The surface this binder covers is a mostly helical patch on an anti-sigma factor antagonist from Chloroflexota, where hydrophobic side chains and small glycines lie among a few acidic residues. The binder is an antibody Fv, numbered sequentially along each chain. All structures and binding outcomes here come from computation, not measurement.

Target sequence: MITLKHYPVSEKSAVVVMGGQLDADGCRQIELPLWEIIQQYPGSQLVIDLTYVNYLSSFAVGFLVEACGTVMQYGGKMSISNPQPHVYETLYLNGADMVIPIYESYKAALADGQYS

Starting design: VH: DVQLQESGPSLVKPSQTLSLTCSVTGDSVTREHWSWIRKFPGNRLEYMGYVRRDGGANYNPSLKSRISITRDTSKNQYYLDLNSVTTEDTATYYCANYKLEYWGQGTLVTVSA VL: DIVLTQSPATLSVTPGNSVSLSCRASQSVEFSLHWYQQKSHESPRLLIKATKFRSSGIPSRFSGSGSGTDFTLSINSVETEDFGMYFCQQMSGDFATFGGGTKLEIK

Computed backbone of the complex, before any changes:
């Protein structure tokens, strides 16, 4: 079961928490809700927290890269926080870290949030 | 900044083993996977394989019987050994990180009798 | 193995004109398609990562597009420094593969 929640941190930042299996079906289920969240925080830093994601497919890497592109189109920045080791390995092997910064915690991501 | 530099012989005889070293500065050889790539005359690029963060290696199947990629964490280096070379192995050899963002300068190795 | 087919093999262009370079994959690589420039006697230089994201320091005249199996590198208003080889590269499979390259040369 895929879950998606978001928490404003400031006027220019929010944390988006995903949980469960992030595969093609999971991505389809959250695609519209995620797009709506992105639109609520234009020009903002969005940290995608993966603490509760227990599986991430190669399809989901592309989904996150596309979301990153959409955030940038609205003048914002996206980063990833707290991937479990096997989730990180999938992100790394698919090259997600070439585009989306990855942090050990959402607090580290927010502290480094002076991207622009 | 990450920097990579290849070193080794420029001329190797057929049937010998081609051995190259990549020296890495600005990052630890244990933090990432590290690759070997070669460019043949005629501009064809071939990904040869990589050493993993855990010390194991993955190889292009076309080379698997002849190739070994290893590392030395104390020297912050990793190595290419290619056995039983022929003139068809004449190429410029590059080391690079796994994502191919940082490349060495390349070293031409000629295999000739 | 994922085969990347680049076309055309050679493009002759007058500086100031625009060009598009094609890369077609034998199976979907999703967005894991990268573009490199290589000039004579130099190492490959990453231009475009993940289909459409310019690498640091790459001029805005370079752009990438596509998805799945069909990808395009566009160069608007080619400059004399742009001549050289262009390669696509995928990272979706078990190991990276490269296209055969497109040579961009002065007309």

Each round is compared with the baseline, the best design up to that point.

## Round 1

In light-chain CDR-L2, Ala50 grazes target Val65 and Val99, while Phe53 rests against Val65, Gly69, Met72 and Val99. Would A50Y+F53T help or hurt the interaction?

Hurt, and badly, by prediction. No reliable binding pose emerges. Threonine may be too small to cover this hydrophobic patch, or tyrosine too large for alanine's space.

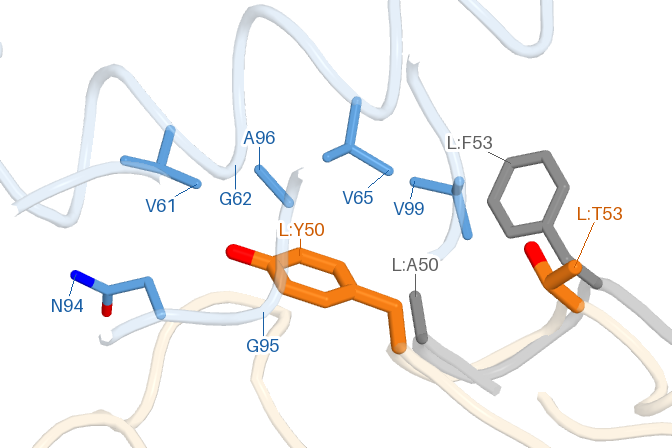
Light-chain A50Y+F53T near target Val65 and Val99, with old side chains gray, new ones orange and target residues blue. Here and below, any dashes link polar atoms that lie close in one sampled model; the text goes by what most predictions agree on, which may be fewer bonds.

## Round 2

Heavy-chain His33 lies against target Tyr92 and hydrogen-bonds to it through its backbone. Heavy-chain Lys99 forms a salt bridge with target Asp97 and touches Met98. Does H33Q+K99L hurt binding?

Yes, predicted binding suffers greatly. The complex cannot be modelled with confidence. Losing histidine's ring or lysine's polar tip could each be responsible.

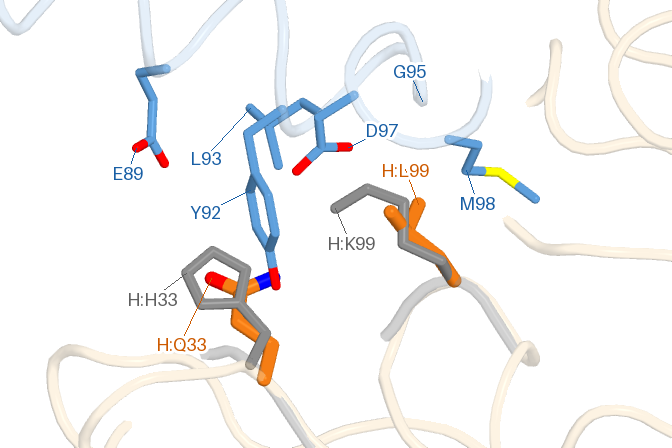
Heavy-chain H33Q+K99L near target Tyr92, Asp97 and Met98.

## Round 3

Heavy-chain Arg53 pairs with target Glu89 and touches Tyr92, while heavy-chain Tyr98 covers target Tyr92 and Leu93. How does R53T+Y98K look for binding?

Poor: modelled binding deteriorates. Thr53 makes no lasting contact and Lys98 only brushes target Tyr92, which also loses its contact with heavy-chain Glu32 and its hydrogen bond with His33. The cluster around this tyrosine appears to loosen.

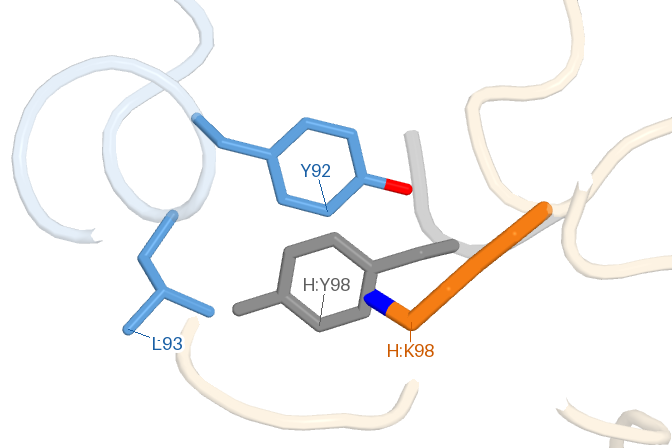
Heavy-chain Y98K beside target Tyr92 and Leu93.

## Round 4

Heavy-chain Lys99 meets target Asp97 and Met98, and light-chain Phe53 covers the patch around target Val65. Does heavy-chain K99Y + light-chain F53M impair binding?

Yes, expected binding is severely impaired, with no dependable pose. Tyrosine may crowd its site, or flexible methionine may be a poor substitute for a flat ring.

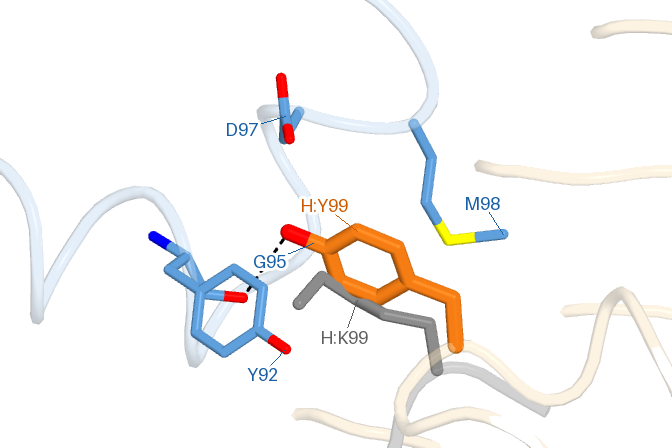
Heavy-chain K99Y near target Tyr92, Asp97 and Met98.

## Round 5

Light-chain Glu30 skims target Ser58 and Phe59. Lys49, in the light-chain framework, lies along target Met98 and hydrogen-bonds to its backbone. Would E30S+K49R help or hurt?

It is predicted to hurt greatly, leaving the binder's placement uncertain. Arginine preserves the charge, but its broader tip may not fit where lysine reaches the backbone.

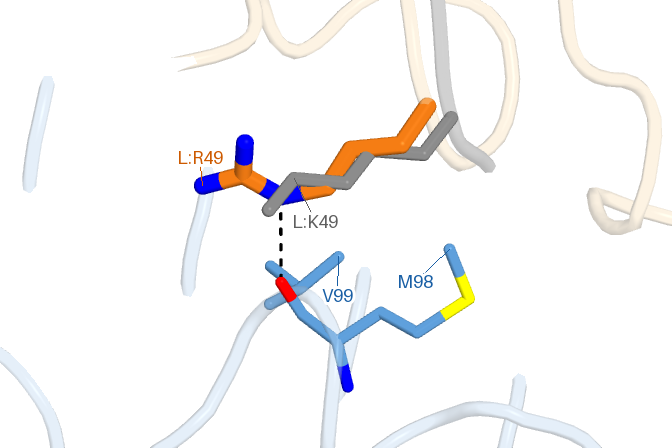
Light-chain K49R beside target Met98 and Val99.

## Round 6

Heavy-chain Tyr98 sits on target Tyr92 and Leu93, and light-chain Ser32 hardly reaches target Asn94. Before ordering heavy-chain Y98F + light-chain S32Q, should we expect it to hurt binding?

No, it actually helps in the prediction, and both changes enter the baseline. Phe98 keeps the same partners without a hydroxyl, and the longer Gln32 now rests against Asn94. Either could supply the gain.

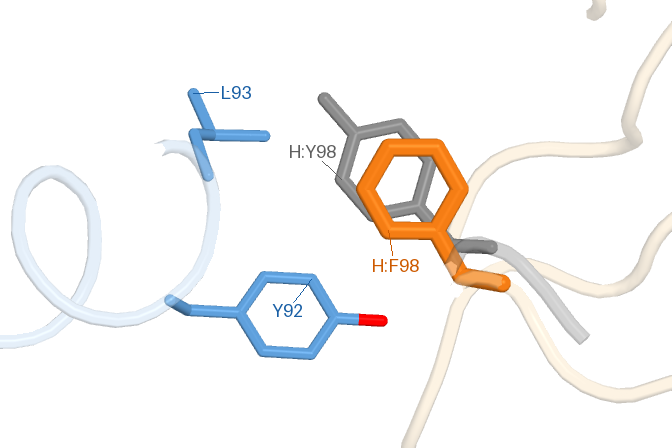
Heavy-chain Y98F beside target Tyr92 and Leu93.

## Round 7

Light-chain Gln32 touches target Asn94, and light-chain Lys49 bonds to the backbone of target Met98. How does Q32N+K49F look?

Very poor: predicted binding falls sharply, and no convincing pose remains. Phenylalanine cannot donate lysine's hydrogen bond, and asparagine may fall short of Asn94.

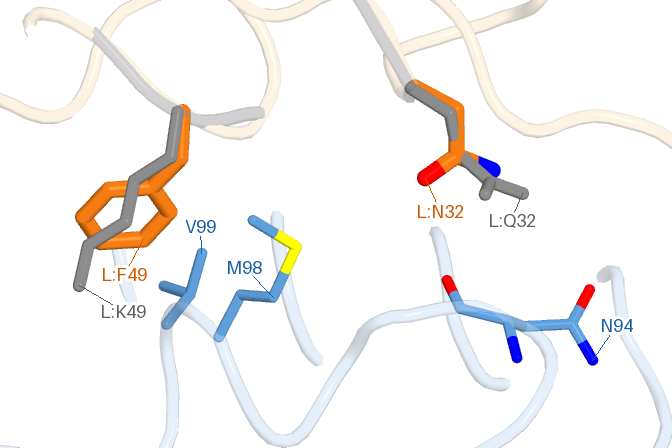
Light-chain Q32N+K49F laid onto the earlier pose, near target Asn94, Met98 and Val99.

## Round 8

Heavy-chain His33 contacts target Tyr92. Heavy-chain Lys99 now bonds to that residue's backbone, touches target Gly95 and Met98, and pairs with Asp97. Does H33G+K99R impair binding?

Yes, computed binding is impaired. Gly33 retains its backbone hydrogen bond but has no ring to pack. Arg99 keeps Asp97 and Met98 but loses Gly95 and the bond to Tyr92. Preserving the salt bridge seems insufficient when close fit is lost.

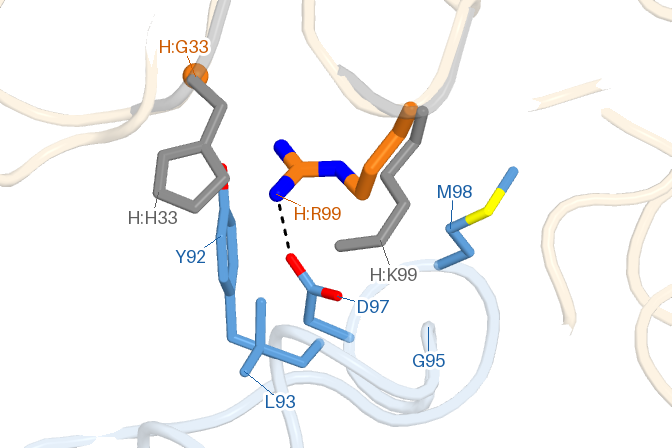
Heavy-chain H33G+K99R near target Tyr92, Gly95, Asp97 and Met98.

## Round 9

Heavy-chain Glu101 touches target Met98, and light-chain Phe31 lies across target Val61, Gly62 and Val65. Would heavy-chain E101Q + light-chain F31R help or hurt?

Hurt, according to the prediction. Gln101 still touches Met98, but Arg31 leaves the hydrophobic patch for a salt bridge with target Glu66, and light-chain Gln32 loses target Asn94. The new charge pair probably cannot repay the lost packing.

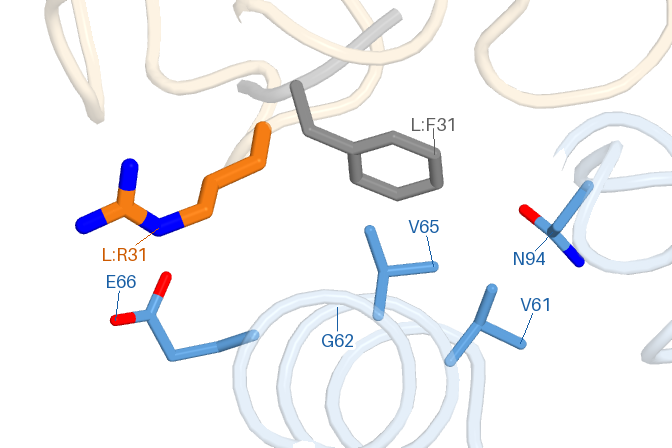
Light-chain F31R near target Val61, Gly62, Val65 and Glu66.

## Round 10

Heavy-chain Glu32 leans on target Tyr92, while light-chain Met91 has no consistent target contact. Does heavy-chain E32Q + light-chain M91H hurt binding?

No, predicted binding improves, and both changes are kept. Gln32 only grazes Tyr92, and His91 finds no steady partner. Heavy-chain Lys99 shifts its hydrogen bond to the backbone of target Leu93 and loses its salt bridge with Asp97, which now lies near the like-charged heavy-chain Glu101. These contacts do not explain the gain.

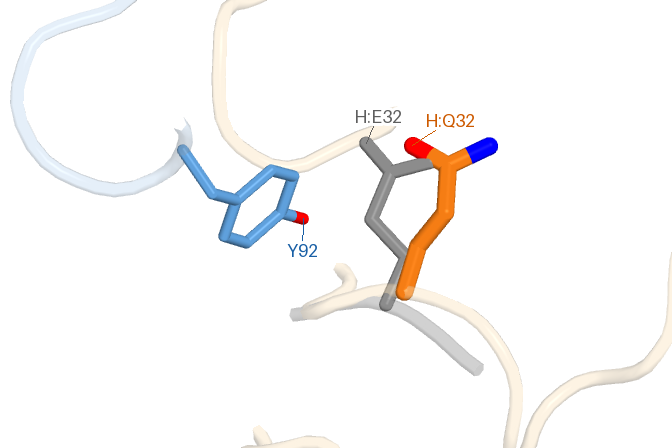
Heavy-chain E32Q beside target Tyr92.

## Round 11

Heavy-chain Arg53 touches target Tyr88 and pairs with Glu89. Heavy-chain Lys99 bonds to the backbone of target Leu93 and touches Gly95 and Met98. How does R53L+K99I look?

Very poor: modelled binding deteriorates steeply, with no trustworthy pose. Neither new side chain can hydrogen-bond, and branched isoleucine may fit badly against the target backbone.

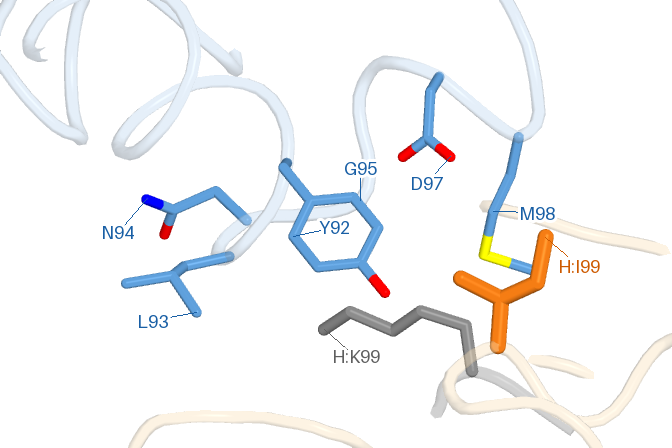
Heavy-chain K99I laid onto the earlier pose, near target Leu93, Gly95 and Met98.

## Round 12

Light-chain Lys52 forms a salt bridge with target Glu66, and its neighbor Phe53 covers target Val65, Gly69, Met72 and Val99. Does K52N+F53W impair binding?

Yes, predicted binding is greatly impaired, and the pose is unresolved. Asparagine removes the charge, while tryptophan may be too bulky for the patch.

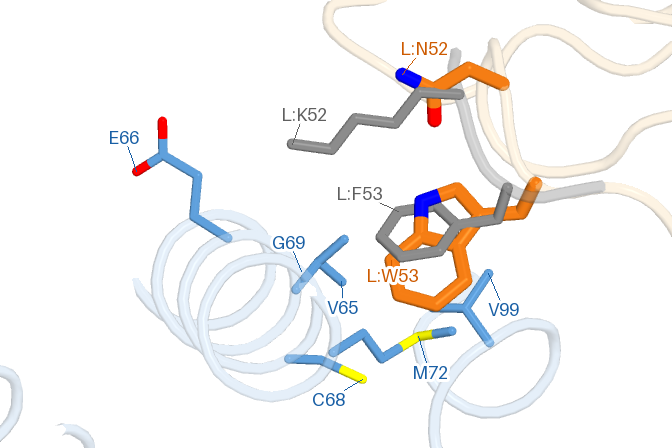
Light-chain K52N+F53W near target Val65, Glu66, Gly69 and Met72.

## Round 13

Heavy-chain Lys99 still meets target Leu93, Gly95 and Met98, whereas light-chain Phe95 makes no stable target contact. Would heavy-chain K99H + light-chain F95P help or hurt?

Help, by prediction, and both join the baseline. His99 keeps Gly95 and Met98 and hydrogen-bonds to the backbone of target Tyr92. A compact polar ring seems to suit this site. Pro95 gains no steady contact but could contribute by shaping CDR-L3.

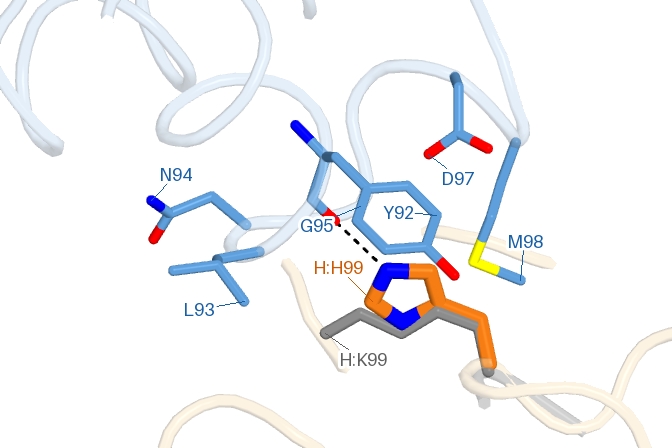
Heavy-chain K99H near target Tyr92, Gly95 and Met98.

## Round 14

Heavy-chain Phe98 rests on target Tyr92 and Leu93, and light-chain Lys52 pairs with target Glu66. Before heavy-chain F98Y + light-chain K52S goes on an order sheet, does it hurt binding?

Yes, expected binding suffers heavily. Tyr98 keeps the same partners, but Ser52 loses Glu66, and a new contact between light-chain Lys49 and target Val99 does not compensate. The missing salt bridge is the likelier cause, though the restored hydroxyl may also cost something.

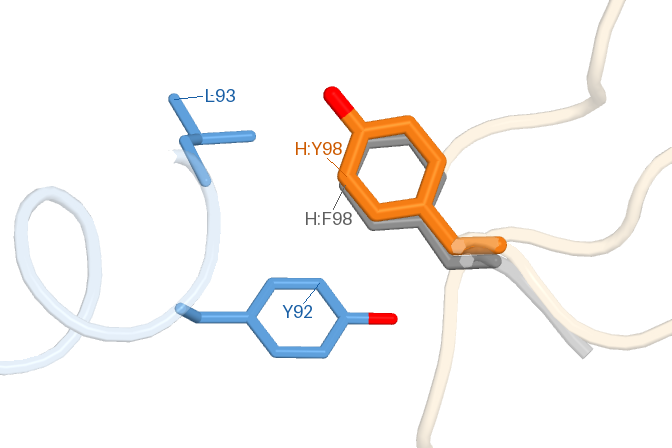
Heavy-chain F98Y beside target Tyr92 and Leu93.

## Round 15

Neither Glu30 nor Thr51 of the light chain consistently touches the target in this baseline. How does E30S+T51I look?

Unremarkable, with predicted binding about the same, so the baseline stays. Neither new residue engages the target, although light-chain Phe31 and Gln32 gain contacts with target Asn94. Tolerance of E30S here suggests that K49R caused the loss in round 5, albeit on a different baseline.

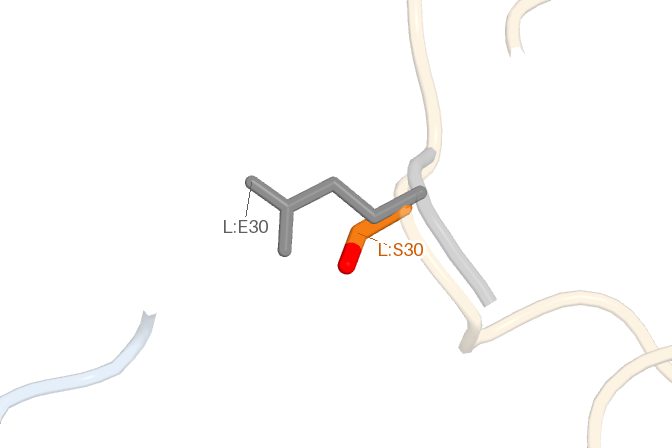
Light-chain E30S, with no target residue close enough to be drawn.

## Round 16

Light-chain Phe31 covers target Val61, Gly62 and Val65, while light-chain Lys52 pairs with target Glu66. Does F31Y+K52N impair binding?

Yes, computed binding is far weaker. Tyr31 loses Val61 but bonds to the backbone of target Asn94, and heavy-chain His99 gains a hydrogen bond to target Asp97. Asn52 loses Glu66, again suggesting that this salt bridge is hard to replace.

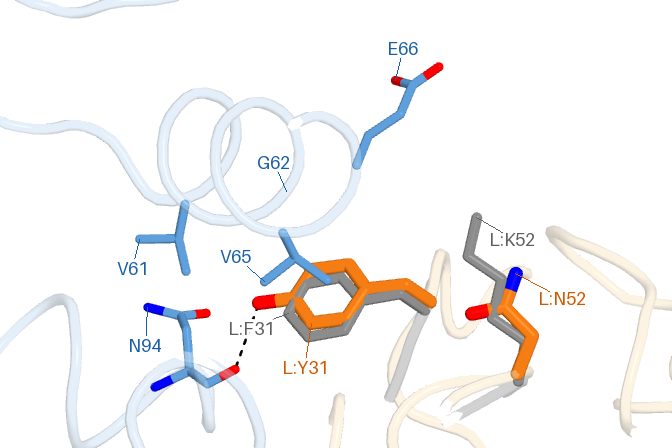
Light-chain F31Y+K52N near target Val61, Val65, Glu66 and Asn94.

## Round 17

Light-chain Phe31 lies over the patch around target Gly62, and light-chain Lys49 both touches and hydrogen-bonds to target Met98. Would F31M+K49V help or hurt?

Hurt, by a large predicted margin. Met31 merely brushes target Glu66. Val49 touches Met98 without the hydrogen bond, and light-chain His34 loses its contact with that methionine. Two anchors probably weaken together.

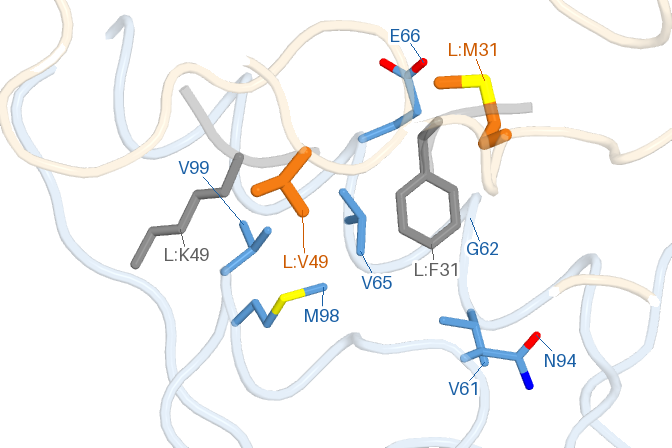
Light-chain F31M+K49V near target Gly62, Val65, Glu66 and Met98.

## Round 18

Heavy-chain His33 holds target Tyr92, while heavy-chain Arg53 touches target Tyr88 and pairs with Glu89. Does H33Y+R53Y hurt binding?

No, it is predicted to be essentially neutral, and the baseline stays. Tyr33 keeps histidine's contacts, reaches target Leu93 and hydrogen-bonds to Glu89, while Tyr53 settles on Tyr92. These additions plausibly offset the lost salt bridge.

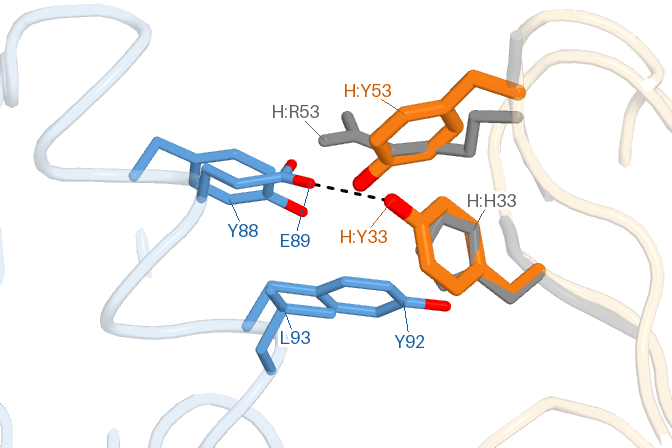
Heavy-chain H33Y+R53Y near target Tyr88, Glu89, Tyr92 and Leu93.

## What the predictions favor

The best design comes from round 13 and carries heavy-chain E32Q+Y98F+K99H and light-chain S32Q+M91H+F95P. Its interface is modelled with confidence, and its predicted binding is far better than the starting design's.

Final design: VH: DVQLQESGPSLVKPSQTLSLTCSVTGDSVTRQHWSWIRKFPGNRLEYMGYVRRDGGANYNPSLKSRISITRDTSKNQYYLDLNSVTTEDTATYYCANFHLEYWGQGTLVTVSA VL: DIVLTQSPATLSVTPGNSVSLSCRASQSVEFQLHWYQQKSHESPRLLIKATKFRSSGIPSRFSGSGSGTDFTLSINSVETEDFGMYFCQQHSGDPATFGGGTKLEIK

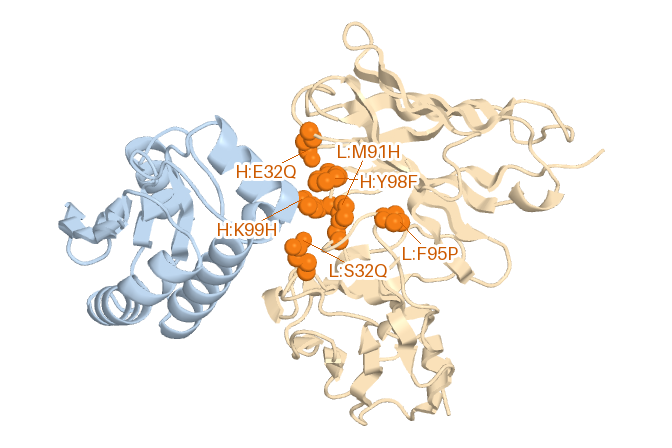
The final complex, with the target pale blue, the binder pale orange and side chains that differ from the start as orange spheres.

Because every change comes in a pair, preferences at single positions are inferences. On the light chain, the predictions favor phenylalanines at 31 and 53, where target Gly62 and Gly69 probably leave room for flat rings. They favor Lys52 opposite target Glu66, Lys49 reaching the backbone of target Met98, and Gln32 against target Asn94.

On the heavy chain, they favor rings around target Tyr92: phenylalanine at 98 and histidine at 33, with Arg53 pairing with target Glu89, although tyrosines at both 33 and 53 do about as well. Heavy-chain position 99 appears to want histidine or lysine, which can bond to the target backbone while fitting against Gly95 and Met98. A salt bridge to target Asp97 seems dispensable.

The predictions argue against removing the charge at light-chain 52, replacing light-chain Lys49, Phe31 or Phe53 even with similar residues, and putting leucine, isoleucine or tyrosine at heavy-chain 99.